Q: What is the target, and where does the binder sit on it?

A: It is a PIN domain-containing protein from Haloferacales, or possibly one domain of it. The site combines hydrophobic residues on strands and a helix with many acidic side chains, including an aspartate-rich loop.

Q: Here is the target sequence: MTLVDSLPTRPLDDGEVAALNRSDAVELAIAVDDDDTPTDAVLLATASWVKALLLTDDGWEVVETVSLDDVERYEALRVCEETVRDARADE

And here is the starting design, a 90-residue minibinder: SANDYYVEFKRPDLQEMLDELKAEMAKYPDEGSKEYASLRFVHYVLRRIFLHNRGKSTIRVPYRLIRLMLPSAFFRRLLRRQGAKPKRIQ

Predicted starting complex, target first:
């Protein structure tokens, strides 16, 4: 059982996100940032899902998950990015 | 592992690739076509990398991301024109 297969429901720490980023199962890991601020949002994709992670005071929170069963990867990435932008606006 | 490699672009070259991808997308009026979708994905990924690396003259793209874009024949052509070679992370 790996971290990718069984993500905790609590916010993740930096080490756990780094481990996900290095995992072979994670095909894509990209930052959602547009300026000089430290990276506070990441999109992660496997063969089966895309997740958006947003850095909060409590750690990296999964703010969106989109299954790739019926959704194209670009569309899943777009939805996840939109959720990140919405979540940032509410902070 | 496959995570040990990257391809390096000079910033102006990556900007040119983004411009060429956008121009190529404009040739496909059906935004639902497989050709457009493929180009849109490549453009999206490269644009995110470009923005993340603002201020850097040289941009490293992890090879796992390059592999995701290789199904695009247009992207493969851009890579060949750049002479892009994978390099191992030290």
């Amino acid at each position: 059982m790996t971290l990718v297969d069984s993500l905790p429901t609590r916010p993740l720490d930096d080490g756990e996100v780094a481990a996900l980023n290095r995992s072979d199962a994670v095909e894509l890991a990209i930052a959602v940032d547009d300026d000089d601020t430290p990276t506070d949002a990441v999109l992660l994709a496997t063969a089966s899902w895309v997740k958006a992670l947003l850095l909060t005071d409590d750690g990296w929170e999964v703010v969106e998950t989109v299954s790739l069963d019926d959704v194209e990867r670009y569309e899943a990435l777009r939805v996840c990015e939109e959720t990140v932008r919405d979540a940032r606006a509410d902070e | 592992s496959a995570n040990d490699y990257y391809v390096e672009f000079k910033r102006p070259d990556l900007q040119e690739m983004l411009d060429e991808l956008k121009a190529e997308m404009a040739k496909y009026p059906d935004e639902g076509s497989k050709e457009y979708a493929s180009l849109r994905f490549v453009h999206y990924v490269l644009r995110r990398i470009f923005l993340h690396n603002r201020g850097k003259s040289t941009i490293r793209v992890p090879y796992r991301l390059i592999r995701l874009m290789l199904p695009s024949a247009f992207f493969r052509r851009l890579l060949r024109r750049q002479g892009a070679k994978p390099k191992r992370i030290q």

How are its variants judged?

A: Each is ranked against the reference, the best design up to that point. All structures and binding outcomes here are computed predictions, and none is measured.

Q: The first trial is p.Tyr44Ile, in the binder's second helix. What does the tyrosine touch, and what happens?

A: Tyr44 lies against the target's Ile30, Tyr74, Leu77 and Glu81, and hydrogen-bonds to Glu81. The substitution is a large predicted loss, with no reliable placement of the binder. Isoleucine is hydrophobic, but probably cannot replace the ring's reach or its hydroxyl.

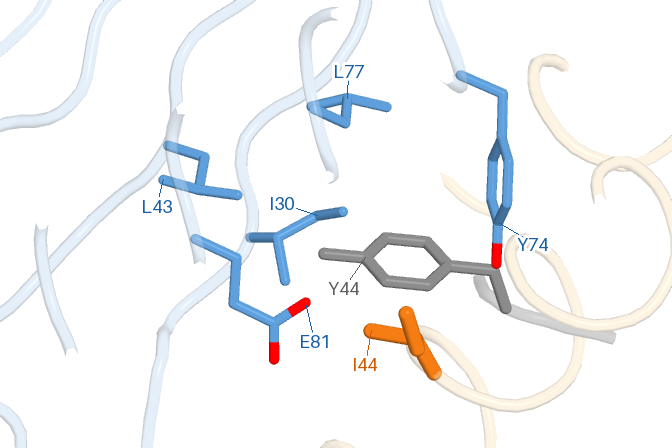
Binder p.Tyr44Ile, with the old side chain gray, the new one orange, and target Ile30, Leu43, Tyr74, Leu77 and Glu81 blue. Dashes in these pictures mark polar contacts in a single prediction; the discussion ignores those that don't recur across predictions.

Q: What about p.Phe41Lys, one turn earlier on that helix?

A: Phe41 nestles among the target's Leu28, Arg73 and Leu77. With lysine, the design is far less likely to bind, by the model, and its position is uncertain. A positive charge is presumably unwelcome between leucines and beside an arginine.

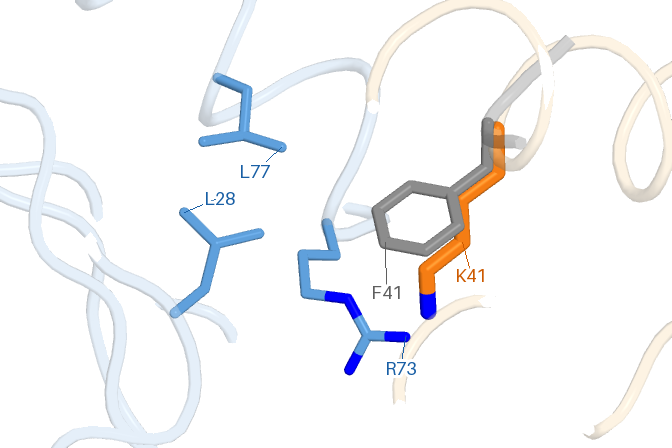
Binder p.Phe41Lys, overlaid on the reference pose, with target Leu28, Arg73 and Leu77.

Q: And its neighbor, with p.Arg40Phe?

A: Arg40 rests against the target's Tyr74. This variant is expected to be a weaker binder. No dependable complex emerges to show the rings pairing, and a rigid, bulky side chain may fit poorly here.

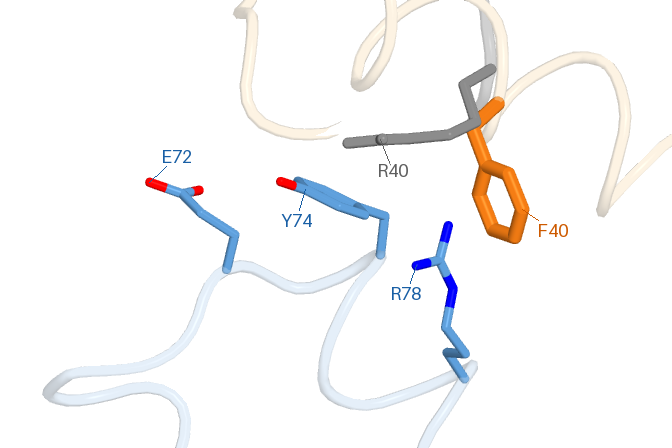
Binder p.Arg40Phe beside target Glu72, Tyr74 and Arg78.

Q: How does p.His52Glu fare, near the end of the second helix?

A: His52 touches the target's Ala31 and Asp33, hydrogen-bonding to the latter. Glutamate is predicted to diminish binding sharply. The binder has no convincing placement, plausibly because the new negative charge faces an acidic loop.

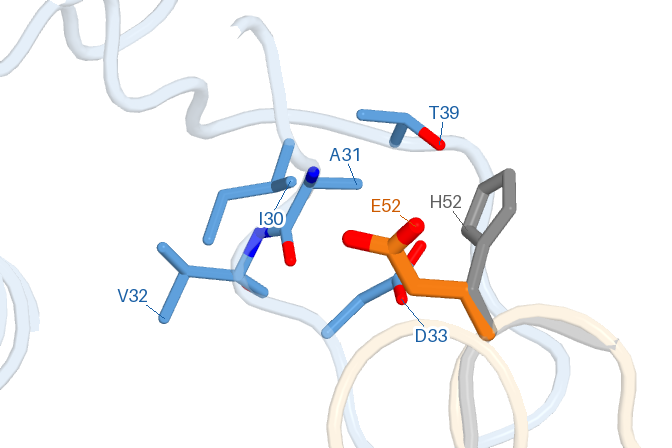
Binder p.His52Glu, overlaid on the reference pose, near target Ala31, Asp33 and Thr39.

Q: In the binder's third helix, what does p.Arg64Val do?

A: Arg64 hydrogen-bonds to the target's backbone at Asn21, Ser23 and Val26, and leans on its Glu27. The predicted loss is large, and the arrangement of the chains is unresolved. A likely cause is that valine's short side chain cannot donate hydrogen bonds.

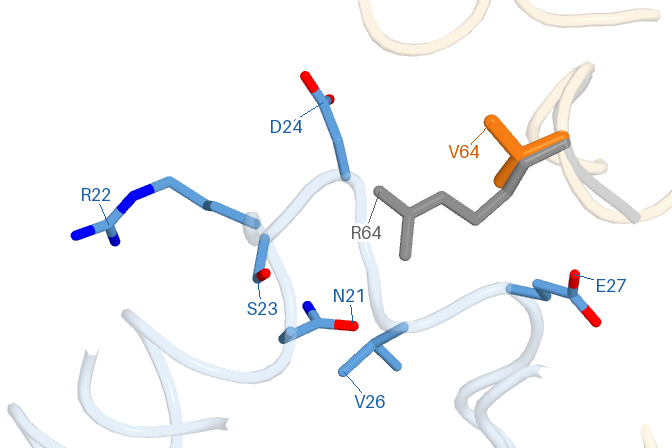
Binder p.Arg64Val, overlaid on the reference pose, with target Asn21, Ser23, Val26 and Glu27.

Q: What of p.Asn3Gln, in the loop at the binder's N-terminus?

A: Asn3 hydrogen-bonds to the backbone of target Arg22. Predicted binding is essentially unchanged, so the reference stays. Glutamine keeps that bond and also bonds to target Asp24, which may be worth little where water competes.

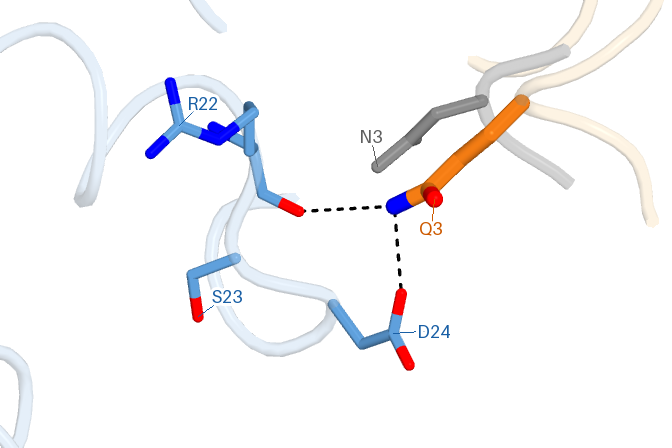
Binder p.Asn3Gln near target Arg22, Ser23 and Asp24.

Q: Back on the second helix, what follows from p.Arg48Tyr?

A: On the target, Arg48 contacts Ile30, hydrogen-bonds to the Asp33 backbone and forms salt bridges with Asp34 and Glu81, though the like-charged Arg85 is close. By the model, the variant is much less likely to bind. It has no trustworthy docked position, perhaps because neutral tyrosine gives up the charge pairing.

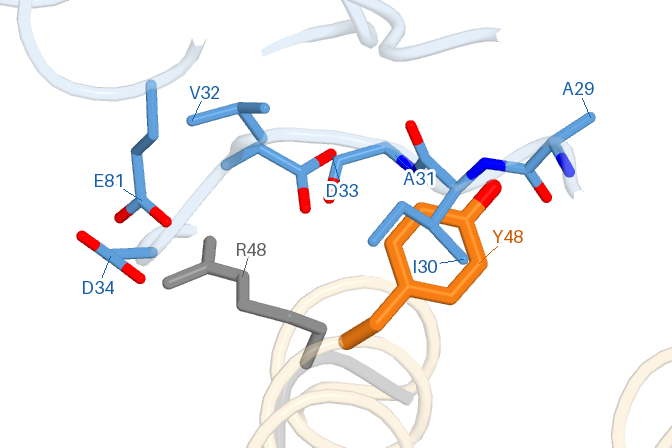
Binder p.Arg48Tyr, overlaid on the reference pose, with target Ile30, Asp33, Asp34 and Glu81.

Q: How does p.Arg40Ala compare?

A: It replaces the arginine lying against target Tyr74. The result is a large predicted gain, and this becomes the reference. Ala40 still touches Tyr74, and binder Ala37 now meets target Glu72, while binder Asn3 loses its backbone bond and His52 its packing. Given the phenylalanine result, a small side chain probably lets the helix settle more comfortably against Tyr74.

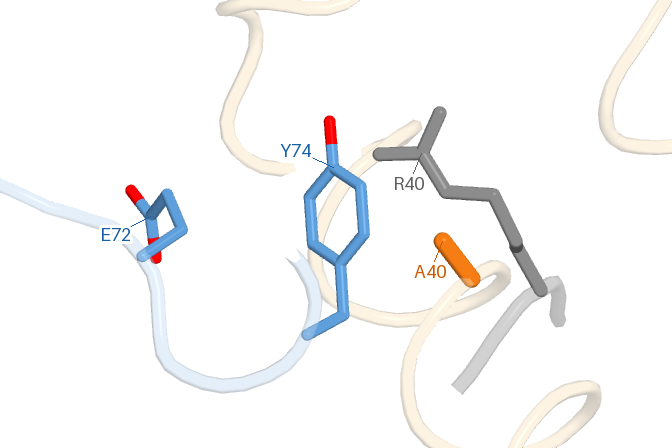
Binder p.Arg40Ala beside target Glu72 and Tyr74.

Q: What about p.Arg54Pro, in the loop after that helix?

A: Arg54 hydrogen-bonds to the target's Asp34 backbone and touches its Asp35. The variant is expected to be a much weaker binder. Proline keeps only the Asp35 contact, and binder His52 now touches target Asp33 without a hydrogen bond. Lost charge, lost hydrogen bonding and a stiffer loop could all contribute.

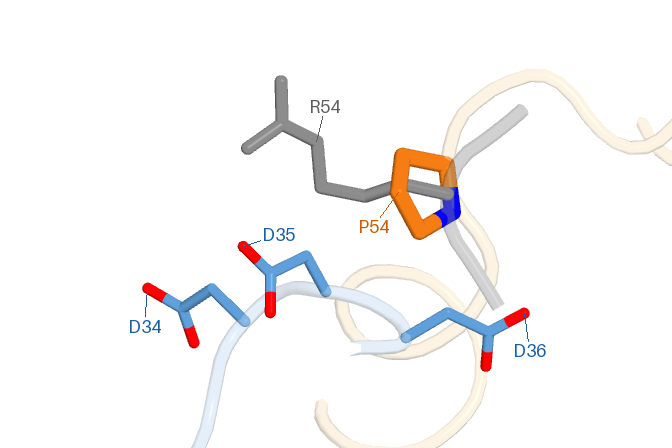
Binder p.Arg54Pro with target Asp34, Asp35 and Asp36.

Q: And p.Ala37Gln, early in the second helix?

A: Ala37 sits against the target's Glu72 and Tyr74. Glutamine is predicted to boost binding, and joins Ala40 in the reference. It touches Glu72 and hydrogen-bonds to target Glu75, a polar reach that may explain the gain. Meanwhile, target Leu28 contacts binder Leu65 in place of Phe41 and Leu68.

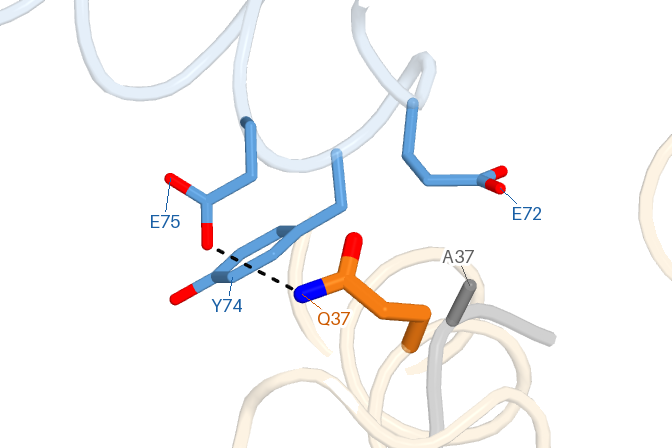
Binder p.Ala37Gln with target Glu72, Tyr74 and Glu75.

Q: On that background, what does p.Arg48Leu do?

A: Here Arg48 touches target Ile30, bonds to the Asp33 backbone and pairs with Glu81. Leucine brings a predicted loss. It retains only Ile30, which binder Tyr44 stops touching. Binder Arg47 takes over the Glu81 salt bridge, close to target Arg85, and this may partly compensate.

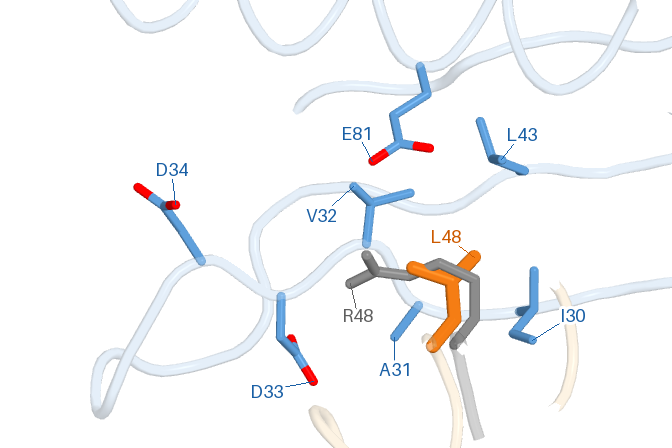
Binder p.Arg48Leu near target Ile30, Asp33 and Glu81.

Q: And p.Arg48Asp at the same position?

A: The same arginine contacts are at stake. This design is far less likely to bind, by the model. Aspartate touches target Ile30 but makes none of arginine's polar links, and the surrounding acids probably repel it. A new salt bridge from binder Arg54 to target Asp35 apparently cannot offset that.

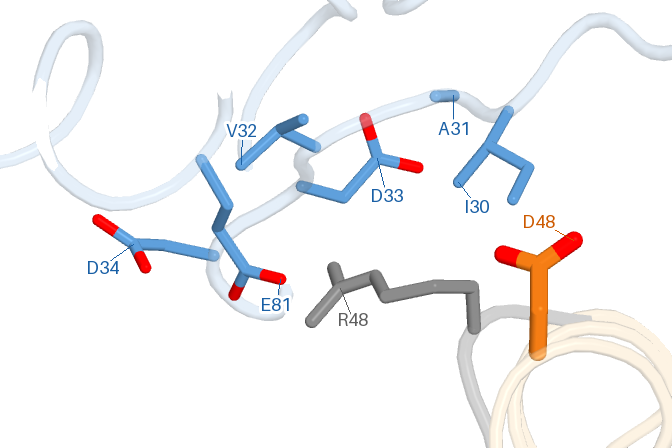
Binder p.Arg48Asp near target Ile30, Asp33, Asp34 and Glu81.

Q: What happens with p.Tyr44Lys?

A: Tyr44 now contacts target Leu43 as well as its earlier partners. Lysine is predicted to diminish binding greatly, and the complex is poorly defined. Although it could in principle pair with target Glu81, its thin, charged chain seems a poor substitute for a broad ring.

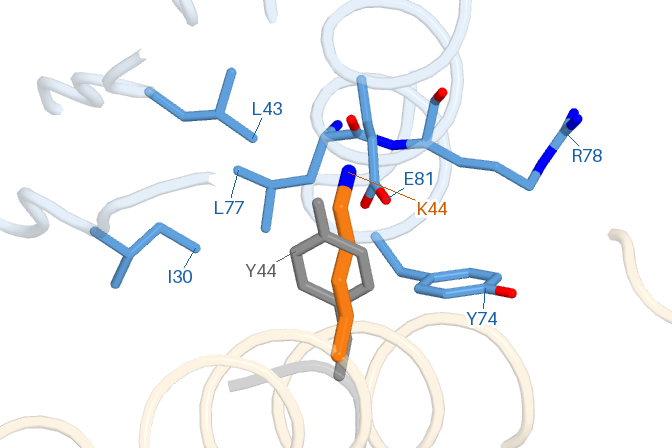
Binder p.Tyr44Lys, overlaid on the reference pose, with target Ile30, Leu43, Tyr74, Leu77 and Glu81.

Q: How about p.Lys85His, in a loop near the binder's C-terminus?

A: Lys85 has no lasting contact with the target. The prediction is about level, and the reference stands. Histidine makes no consistent contact either, as suits a position away from the interface.

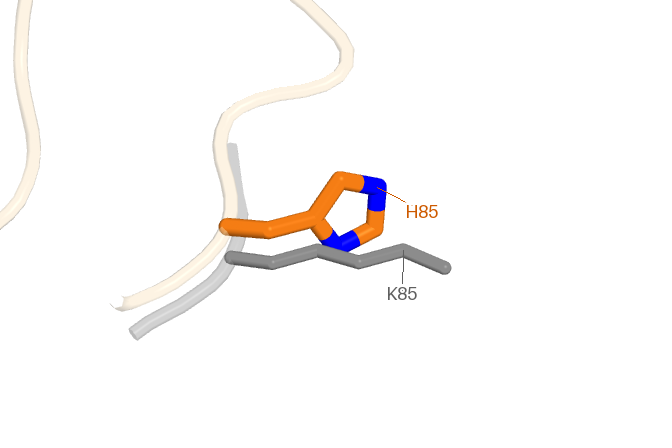
Binder p.Lys85His, with no target residue near enough to draw.

Q: What does p.Leu68Arg do on the third helix?

A: Leu68 touches target Glu27. By the model, the variant is about as likely to bind, and it is not kept. Arg68 contacts target Glu27 and Leu28 and forms a salt bridge with Glu27. The cost of ordering and dehydrating a long side chain may cancel the benefit.

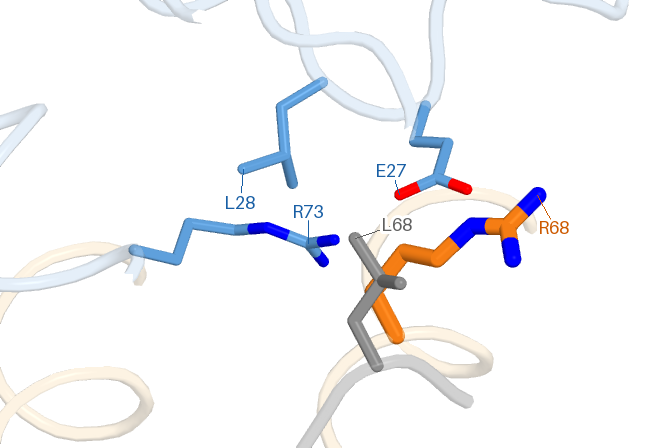
Binder p.Leu68Arg with target Glu27, Leu28 and Arg73.

Q: And p.Tyr44Glu?

A: This removes the ring that covers target Ile30, Leu43, Tyr74 and Leu77 and bonds to Glu81. A large predicted loss follows, without a credible binding geometry. Glutamate would presumably put charge on a hydrophobic patch, next to another acid.

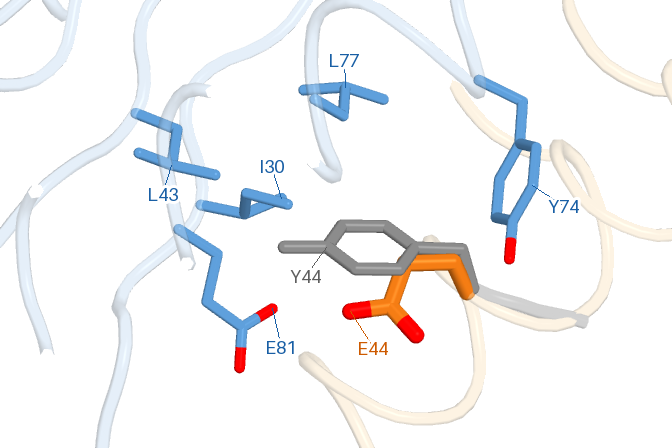
Binder p.Tyr44Glu, overlaid on the reference pose, with target Ile30, Leu43, Tyr74, Leu77 and Glu81.

Q: Where does p.His52Lys rank?

A: In the reference, His52 hydrogen-bonds to target Asp33. The lysine variant is expected to be a weaker binder. It bonds to target Thr39 instead, suggesting that histidine's shape and reach matter more than simply offering positive charge to the acidic loop.

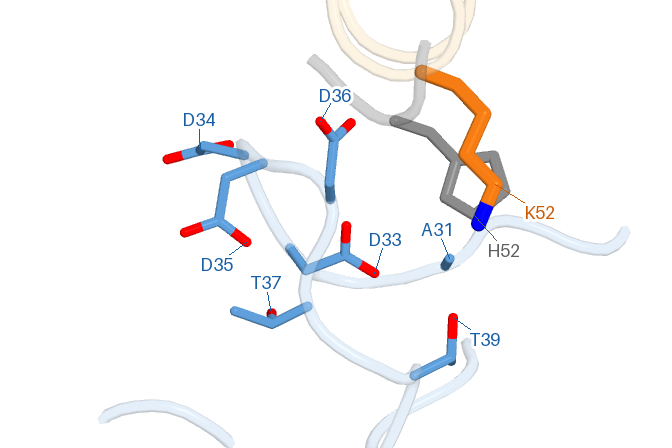
Binder p.His52Lys near target Ala31, Asp33, Asp34 and Thr39.

Q: What about p.Leu68Ala?

A: Leucine's partner is again target Glu27. Alanine gives a predicted gain and enters the reference. It only grazes target Glu27 and Arg73, but binder Phe41 regains target Leu28, and binder Arg64 recovers its contact with Glu27 and its bond to the Asn21 backbone. Less bulk may help these neighbors settle. However, the Leu28 and Asn21 contacts also return with Arg68, so they cannot fully explain the gain.

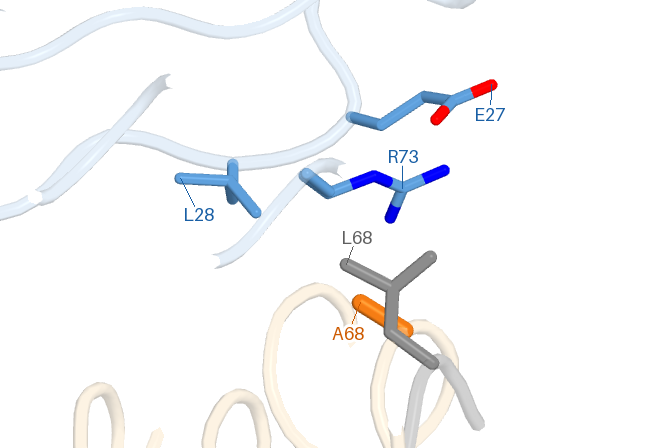
Binder p.Leu68Ala with target Glu27, Leu28 and Arg73.

Q: And p.Arg64Lys, one turn away?

A: Arg64 now bonds to the target backbone at Asn21 and Val26 and rests on Glu27. Lysine is predicted to diminish binding. It keeps Val26 and Glu27 but trades Asn21 for Ser23, and binder Lys34 and Tyr44 lose target Glu72 and Ile30, respectively. Arginine's flat, branched tip probably spans the backbone carbonyls better than an amine does.

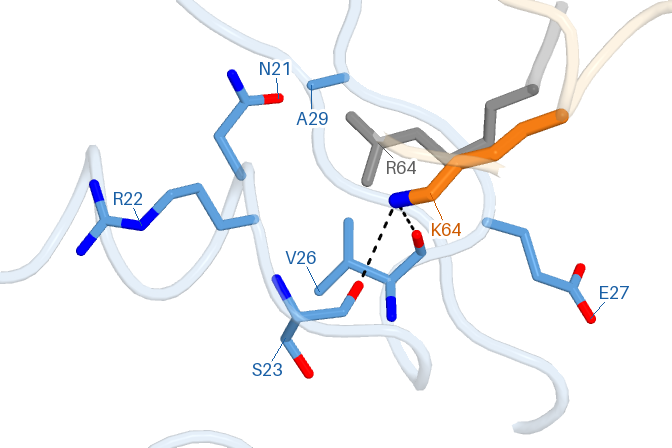
Binder p.Arg64Lys with target Asn21, Ser23, Val26 and Glu27.

Q: Which design ranks highest overall?

A: The one carrying p.Ala37Gln, p.Arg40Ala and p.Leu68Ala. It is expected to be a much stronger binder than the start, and its interface is confidently predicted.

Its sequence is: SANDYYVEFKRPDLQEMLDELKAEMAKYPDEGSKEYQSLAFVHYVLRRIFLHNRGKSTIRVPYRLIRAMLPSAFFRRLLRRQGAKPKRIQ

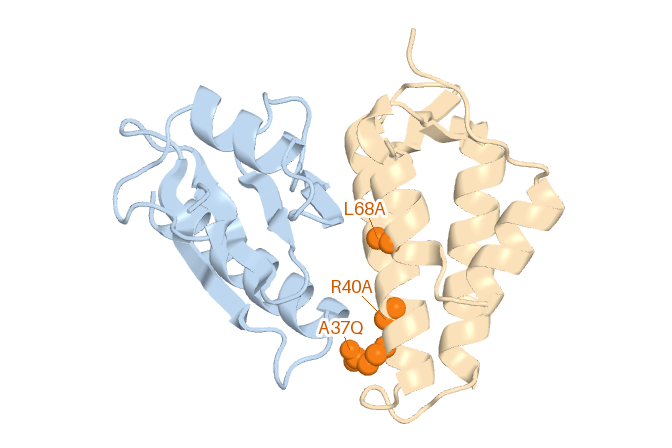
The whole final complex, with the target pale blue, the binder pale orange and side chains that differ from the start as orange spheres.

Q: So what does this target want from a binder?

A: The predictions favor an aromatic center, with binder Phe41 and Tyr44 covering the target's patch around Leu28, Ile30 and Leu77. Around it they favor well-placed hydrogen-bond donors on the binder: Arg48, His52 and Arg54 toward the acidic loop, Arg64 toward the target backbone at Asn21 and Val26, and Gln37 toward target Glu75. At binder positions 40 and 68, alanine ranks above the larger residues tried.

They disfavor replacing either central ring, putting acids at binder positions 48 or 52, and proline at 54. Positive charge alone seems insufficient, since lysine falls short at both 52 and 64, and added polar contacts from positions 3 and 68 bring no clear predicted gain.